Researcher: A methionine flanked by glutamates marks the site on our target, an ArsR family transcriptional regulator from an unclassified Geomicrobium. The binder is a nanobody, and numbering runs sequentially along each chain.

The target is: MNPTAVFKALADDTRRQMIEMLRERNHSAGEFAAVFNMSKPSITNHLNILHGANLVYREKKGQYVIYSLNMTLLQEAMLWLQKMSKGDEQ

The starting binder is: QVQLVESGGGLVQAGGSLRLSCAASGRTISRYSAGWFRQAPGKEREFVAAIRGPDGSTYYADSVKGRFTISRDNAKNTVYLQMNSLKPEDTAVYYCAASYLPRDPYDSSSYRYWGQGTQVTVSS

Folding the sequences together gives this model.
Amino acid sequence: MNPTAVFKALADDTRRQMIEMLRERNHSAGEFAAVFNMSKPSITNHLNILHGANLVYREKKGQYVIYSLNMTLLQEAMLWLQKMSKGDEQ
Amino acid sequence: QVQLVESGGGLVQAGGSLRLSCAASGRTISRYSAGWFRQAPGKEREFVAAIRGPDGSTYYADSVKGRFTISRDNAKNTVYLQMNSLKPEDTAVYYCAASYLPRDPYDSSSYRYWGQGTQVTVSS
């Protein structure tokens, strides 16, 4: 896990809502564009930031690219925060 | 995450009207699809109405079409169900539900977030 990339990616409210959408199910860029009323290039820029932080996977399904959430990476980020918040414990 | 709280239920005589409210917090409801479902004692939860977040398209169960109207007020972050010409068979607990893009707006399993419900009782 790269903490700087992950926290930068999650610092944006649109990208956090995109993560919430992916918790419900996988989505195409077009579905994100419809929900946020944004152009596909603007949505793709957000998805590239999430992908660069390894927060999402991409999979080609015919002519479409479907995005899914990397739950393992989110769990690693949670564990990292938990570690940073703890004092000395047995 | 969005939290939903229903209100506006109560006792009403047949032929009367009620307006249910679903107040959302934590997120802007306008980006969600929102729906109303109801459950009478001993019956399965059934679809009543839904409004699609992105385009505002509305969906109604046949049993309520023409009598009920779903709407939203984005400034108040609230979804409404206006219920007119109420019948005793409309008696149920009414639940507000939300998801960004449910696969099937008619299907309760497509919605992730739920309120606690409000009782509507229609007497003769």

How do they meet?

Modeller: These structures and outcomes are all computed, so experiments might tell a different story. In the binder's CDR3 loop, Tyr100 lies against that methionine, target Met21, with Leu101 alongside. From CDR1, Arg27 pairs with target Asp13 and Glu20, while Pro54 in CDR2 rests on target Ala34 and Val35.

Researcher: Does binding survive Pro54Leu/Tyr100Phe intact?

Modeller: No, it is predicted to weaken greatly. Binder Tyr100 hydrogen-bonds to target Glu20, and phenylalanine lacks its hydroxyl, while leucine replaces the rigid proline beside target Val35. No reliable pose emerges, and neither substitution can be blamed alone.

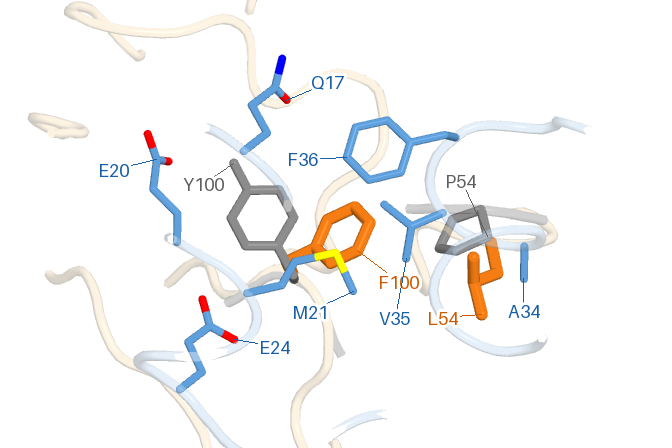
Pro54Leu/Tyr100Phe is overlaid on the earlier pose near target Glu20, Met21 and Val35, with old side chains gray, new ones orange and target residues blue. In every panel, a dashed line is a polar contact in that particular model; the text counts only contacts that most of the models share.

Researcher: Would Ser99Arg/Arg103Tyr bind less well than the starting design?

Modeller: Yes, far less well in the prediction. In CDR3, Ser99 only grazes target Glu24, and Arg103 lies against target Arg25. Removing that like-charge pairing sounds helpful, but it comes with a much bulkier residue at 99, and the variant cannot be placed with confidence.

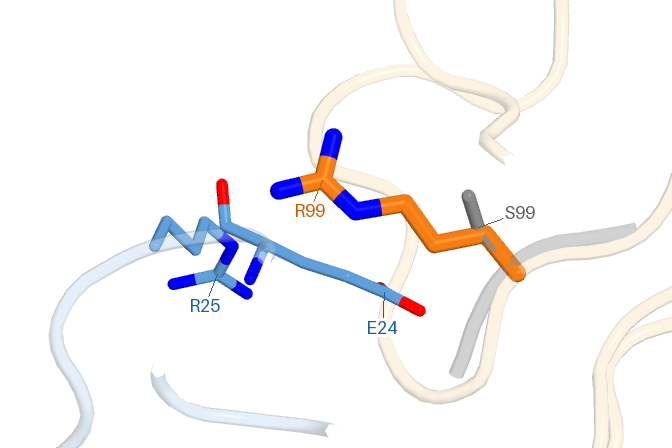
Ser99Arg is overlaid on the earlier pose beside target Glu24 and Arg25.

Researcher: What does Arg31Lys/Tyr32Asn/Ser99Asp do to the strength of the complex?

Modeller: It is predicted to weaken it sharply. In CDR1, Arg31 hydrogen-bonds to target Gln17 and leans on Phe36, while binder Tyr32 brushes target Glu20. The new contacts are uncertain. Aspartate might repel target Glu24, but any of the three could be responsible.

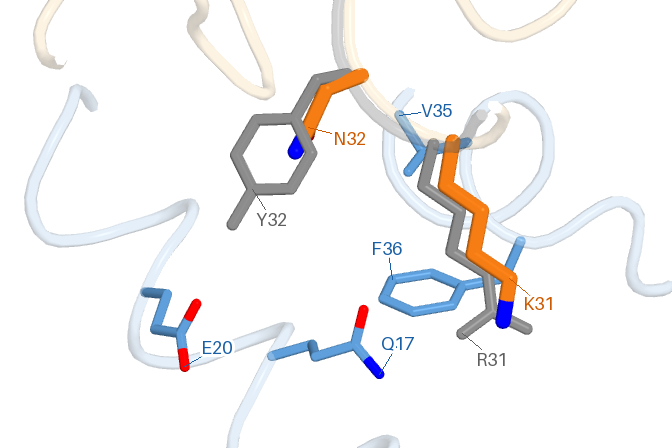
Arg31Lys/Tyr32Asn is overlaid on the earlier pose near target Gln17, Glu20 and Phe36.

Researcher: How does Tyr100Phe/Arg112Lys alter recognition of the target?

Modeller: Predicted recognition worsens greatly, with no dependable pose. Arg112 in CDR3 contacts target Glu24 close to Arg23, and lysine keeps its charge. Phenylalanine again removes the hydroxyl at 100, though its effect is still not isolated.

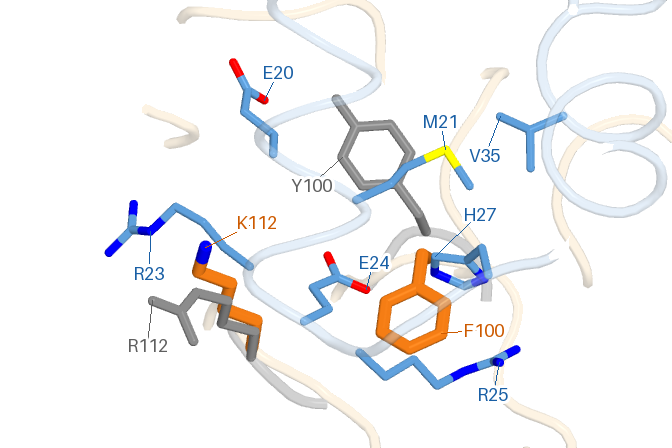
Tyr100Phe/Arg112Lys is overlaid on the earlier pose near target Glu20, Arg23 and Glu24.

Researcher: Is binding tighter, looser or the same with Tyr113Arg?

Modeller: Tighter, as modelled, so this becomes the best design so far. The CDR3 tyrosine hardly reaches target Glu24, and arginine makes no lasting contact. Longer-range attraction to the acidic surface is possible, but the contacts don't explain the gain.

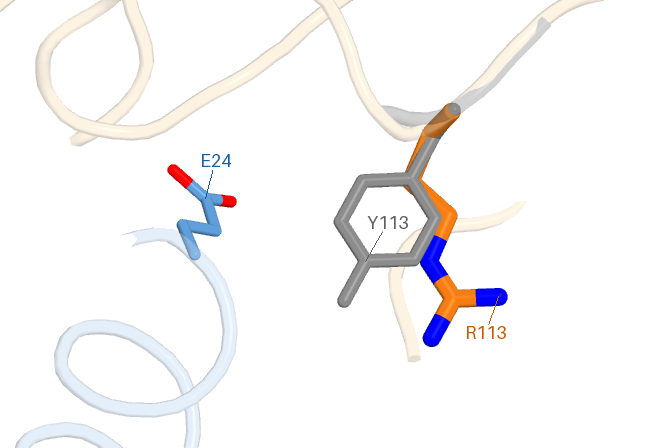
Tyr113Arg is shown with target Glu24.

Researcher: Does adding Leu101Tyr compromise binding?

Modeller: No, predicted binding is about equal. Tyrosine keeps the backbone hydrogen bond to target Arg25 and the contacts with Glu31 and Val35, losing that with His27. There seems to be room for a ring, but the substitution is not carried forward here.

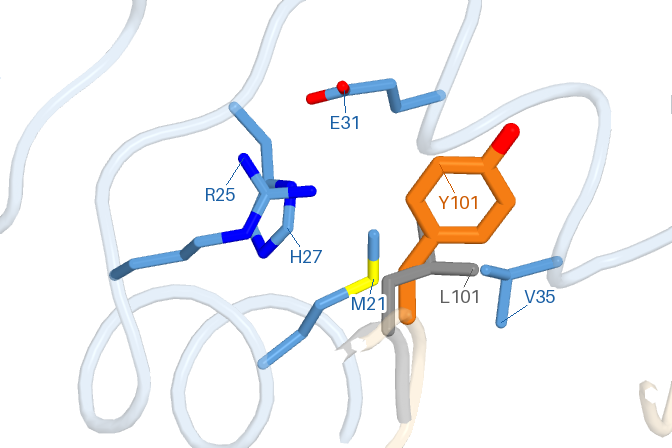
Leu101Tyr is shown among target Arg25, His27, Glu31 and Val35.

Researcher: Does binding survive Arg27Tyr/Ser99Arg?

Modeller: No, it is expected to fall steeply, and the pose becomes uncertain. Neutral tyrosine cannot replace binder Arg27's salt bridges to target Asp13 and Glu20. Arginine at 99 may add crowding near target Glu24.

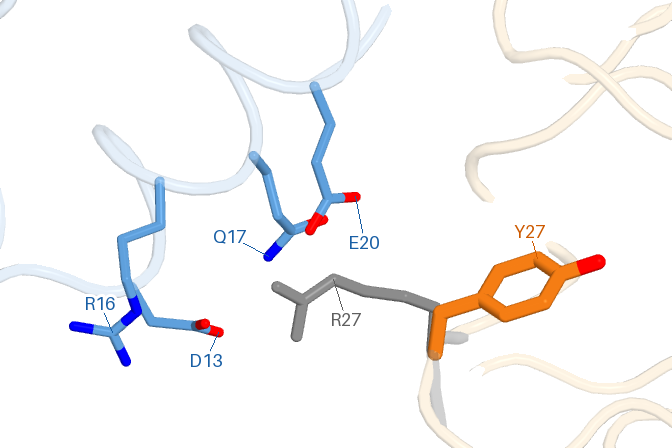
Arg27Tyr is overlaid on the earlier pose near target Asp13, Arg16 and Glu20.

Researcher: Would Ser99Leu alone bind less well than the best design so far?

Modeller: Yes, the predicted loss is large. Serine scarcely meets target Glu24, yet leucine leaves no convincing pose. So slight a contact explains little, and I infer that a larger side chain disturbs the loop carrying binder Tyr100.

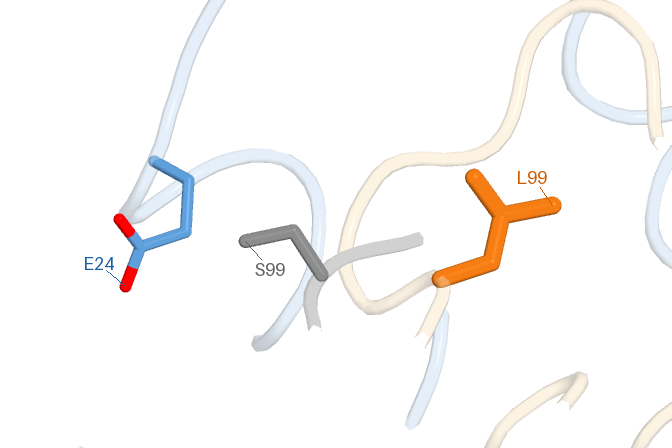
Ser99Leu is shown beside target Glu24.

Researcher: What does Ser99Glu/Leu101Tyr do to the complex?

Modeller: It greatly weakens the modelled complex, leaving its geometry unresolved. Leu101Tyr alone is neutral, so suspicion falls on the glutamate, which brings both bulk and negative charge close to target Glu24.

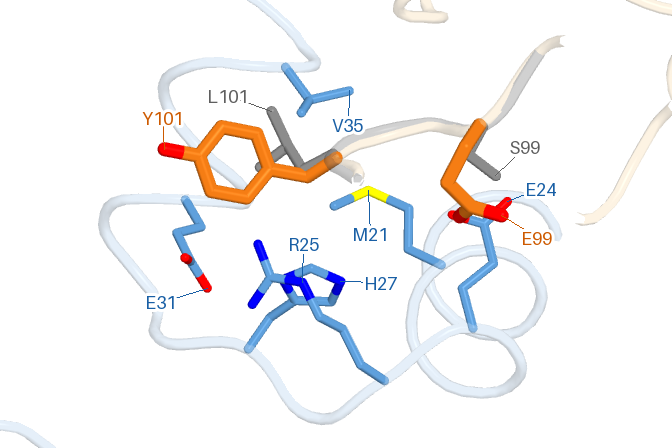
Ser99Glu/Leu101Tyr is overlaid on the earlier pose near target Glu24, Glu31 and Val35.

Researcher: How does Tyr100Asp/Leu101Ile/Arg112Lys alter recognition?

Modeller: Computed recognition is far worse, with no trustworthy pose. Aspartate replaces the ring covering target Met21 and Val35 with a charge between Glu20 and Glu24, a plausible mismatch. Isoleucine also changes the neighbouring shape, and lysine may lose binder Arg112's hydrogen bond to the backbone of target Arg23.

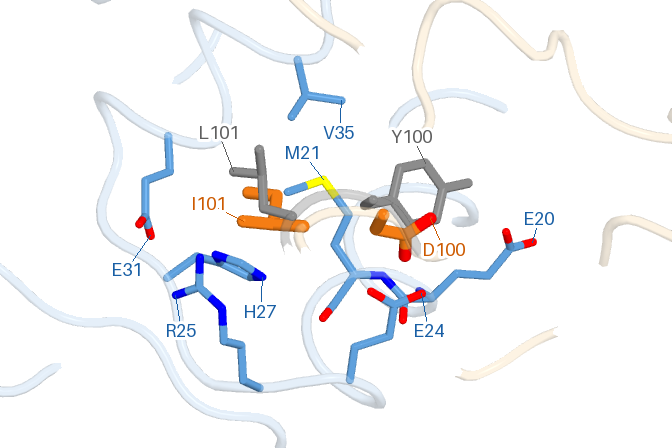
Tyr100Asp/Leu101Ile is overlaid on the earlier pose near target Glu20, Met21, Glu24 and Val35.

Researcher: What is the verdict on Ser99Gly: tighter, looser or the same?

Modeller: Looser, by prediction, though less drastically than with leucine. Glycine still skims target Glu24. Elsewhere, binder Tyr100 gains a hydrogen bond to target Gln17, and binder Arg113 approaches the like-charged target Arg23. That repulsion or a floppier loop could account for the loss, so smallness alone seems insufficient.

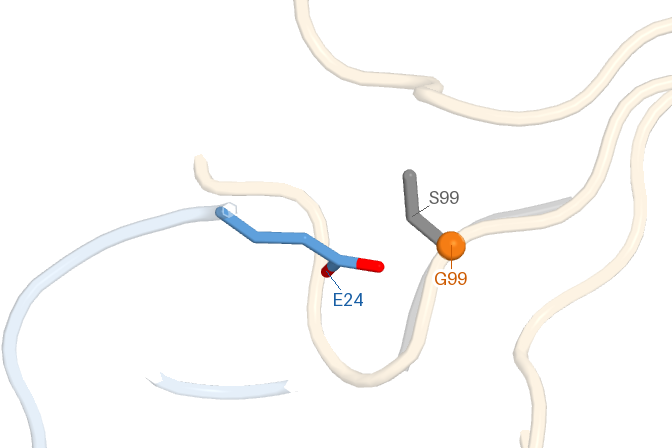
Ser99Gly is shown beside target Glu24.

Researcher: Does Arg27Tyr by itself compromise binding?

Modeller: Yes, severely in the prediction, and no pose is well supported. Binder Arg27 lies along target Gln17 and bridges to Asp13 and Glu20. Those attractions apparently outweigh its proximity to target Arg16, suggesting that positive charge matters here.

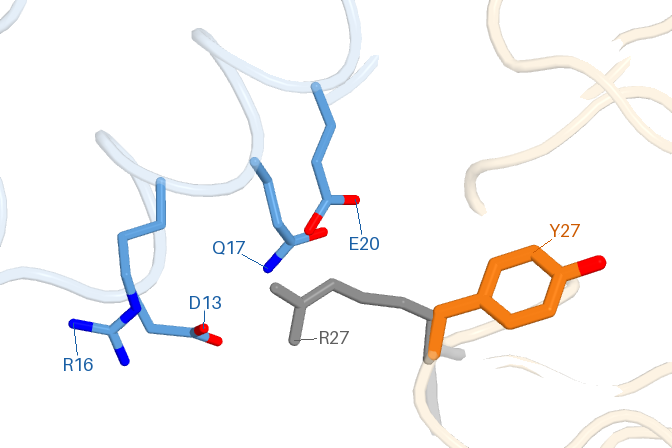
Arg27Tyr is overlaid on the earlier pose near target Asp13, Gln17 and Glu20.

Researcher: Does binding come through Tyr100Phe/Leu101Val/Arg112Ser intact?

Modeller: No, it is predicted to be much weaker. Phenylalanine keeps tyrosine's packing but loses the hydrogen bond to target Glu20. Valine touches target Arg25 and His27 but gives up Glu31 and Val35, and binder Pro54 also leaves Val35. New hydrogen bonds, from binder Ser112 and Ser99 to target Glu24 and from binder Gln1's backbone to target Glu20, apparently don't compensate.

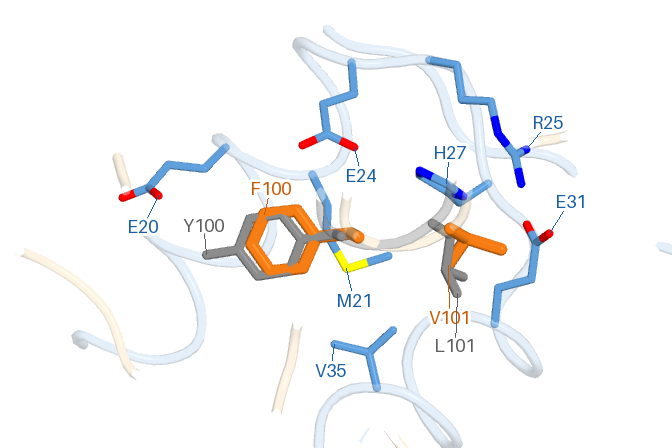
Tyr100Phe/Leu101Val is shown with target Glu20, Arg25, His27 and Val35.

Researcher: Would Tyr100Leu bind less well than the best design so far?

Modeller: Yes, far less well as computed, and its placement is unclear. Tyrosine spans target Glu20, Met21, Glu24 and Val35. Leucine is hydrophobic, but probably too short and branched to cover that surface as a flat ring does.

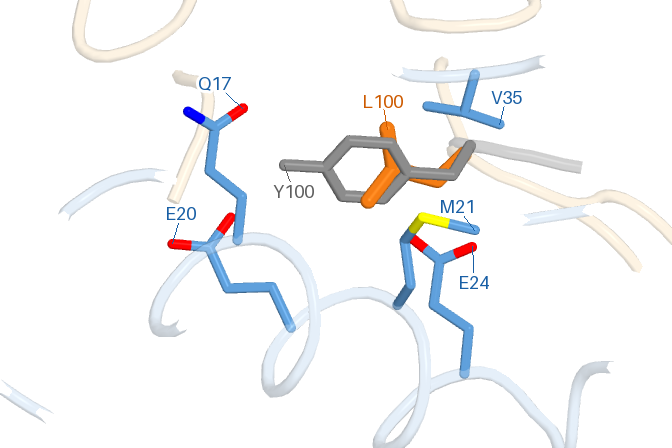
Tyr100Leu is overlaid on the earlier pose near target Glu20, Met21 and Val35.

Researcher: What does Ser110Glu/Arg112Phe do to the strength of the complex?

Modeller: It is predicted to strengthen it, and both substitutions join Tyr113Arg in the best design so far. Phenylalanine stays against target Glu24 but gives up the hydrogen bond to Arg23's backbone. Position 110, also in CDR3, has no persistent contact before or after. Less positive charge near target Arg23 and Arg25 may help, but the credit cannot be divided.

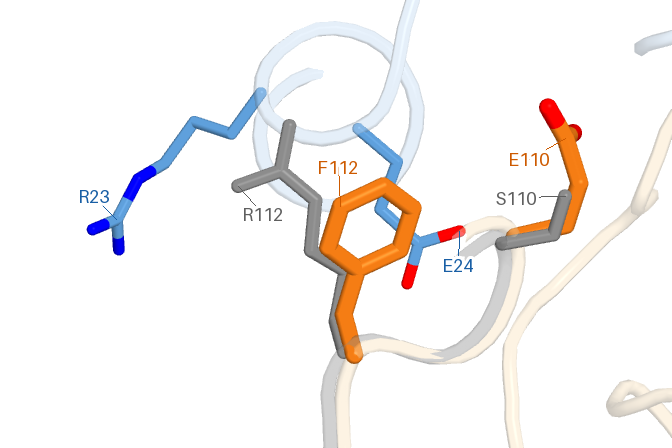
Ser110Glu/Arg112Phe is shown with target Arg23 and Glu24.

Researcher: How does Tyr100Arg change recognition?

Modeller: It worsens greatly in the prediction, leaving no credible pose. Arginine might seem suited to target Glu20 and Glu24, but tyrosine also covers the nonpolar Met21 and Val35, where a flexible, charged side chain is probably a poor replacement.

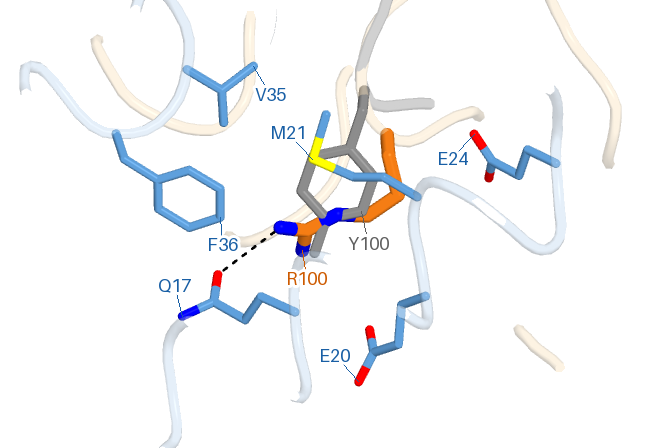
Tyr100Arg is shown among target Glu20, Met21, Glu24 and Val35.

Researcher: Is Arg27Lys/Tyr100Trp/Leu101Tyr tighter, looser or the same?

Modeller: Tighter, as predicted, and all three enter the best design so far. Lysine keeps the salt bridge to target Glu20, though not Asp13. Tryptophan retains tyrosine's packing and backbone hydrogen bond to target Glu24 and extends to Gln17. It makes no hydrogen bond to Glu20, so that bond seems dispensable here. Binder Tyr101 covers target Glu31 and Val35, without leucine's links to Arg25 and His27.

Binder Arg31 trades its bond to target Gln17 for bonds to the backbone of Val35 and Phe36, and binder Arg103 gains one to the backbone of target Asn26. The broader ring is an appealing explanation, but no variant isolates it.

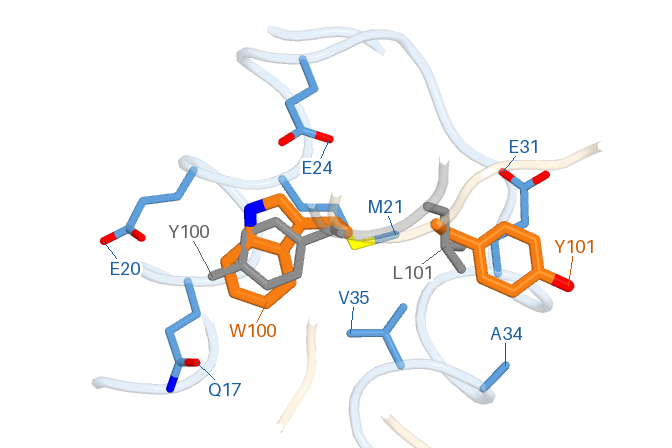
Tyr100Trp/Leu101Tyr is shown with target Gln17, Met21, Glu31 and Val35.

Researcher: Does Lys27Gln/Tyr101Lys/Glu110Asn compromise binding?

Modeller: Yes, predicted binding drops heavily, and the pose shifts. Two salt bridges disappear: binder Lys27's to target Glu20, and one that binder Glu110 now makes with target Arg25. Gln27 merely brushes Glu20, and Asn110 lands on target Ala34. Binder Lys101 moves against target Phe36, pairing backbones with Val35 and Asn37, while binder Arg31 leaves that region for target Glu20. Lost charge pairs and the lost ring could both contribute.

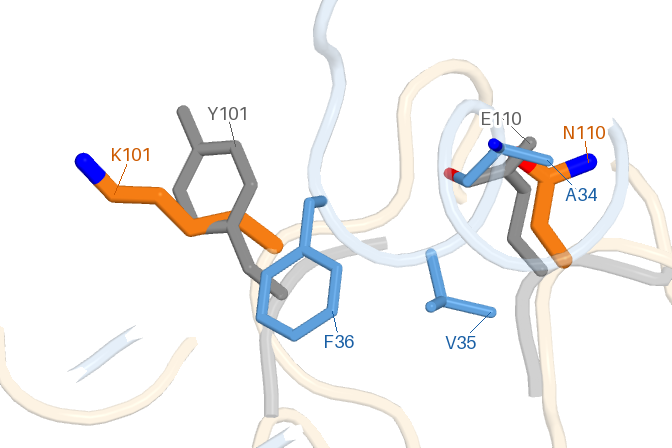
Tyr101Lys/Glu110Asn is shown near target Ala34, Val35 and Phe36, with the old binder overlaid on the new pose.

Researcher: Which design is best overall?

Modeller: The one carrying Arg27Lys/Tyr100Trp/Leu101Tyr/Ser110Glu/Arg112Phe/Tyr113Arg. It is predicted to bind far better than the start, with a confidently modelled interface.

Its sequence is: QVQLVESGGGLVQAGGSLRLSCAASGKTISRYSAGWFRQAPGKEREFVAAIRGPDGSTYYADSVKGRFTISRDNAKNTVYLQMNSLKPEDTAVYYCAASWYPRDPYDSSEYFRWGQGTQVTVSS

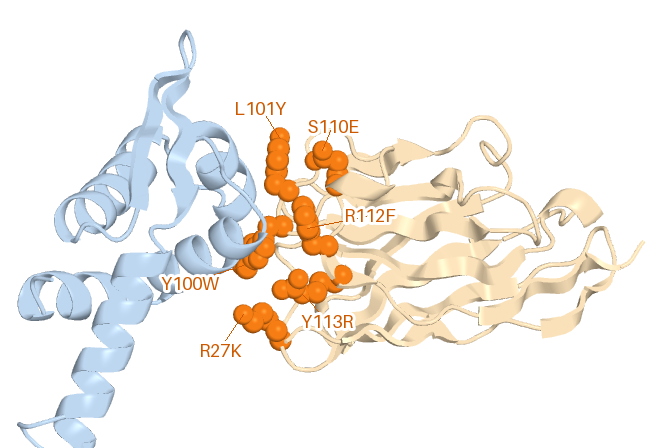
The whole final complex shows the target in pale blue, the binder in pale orange and the changed side chains as orange spheres.

Researcher: What does this target want from a binder?

Modeller: The predictions favor a broad aromatic residue, tryptophan or tyrosine, at binder position 100 over target Met21 and Val35, with leucine or tyrosine at 101 reaching target Glu31 and Val35. Around that core they favor a positive side chain at 27 for target Glu20, and serine at 99. Binder Glu110 and Phe112 are favored as a pair, facing target Arg25 and Glu24, and arginine at 113 helps for unclear reasons. Binder Arg31 and Pro54 hold the Val35 edge of the site, and binder Arg103 pairs with target Glu31, though none of the three is varied alone.

The predictions argue against leucine or arginine at 100, tyrosine at 27, and glycine or added bulk at 99. Phenylalanine and aspartate at 100 also look risky, although that evidence comes only from combined substitutions.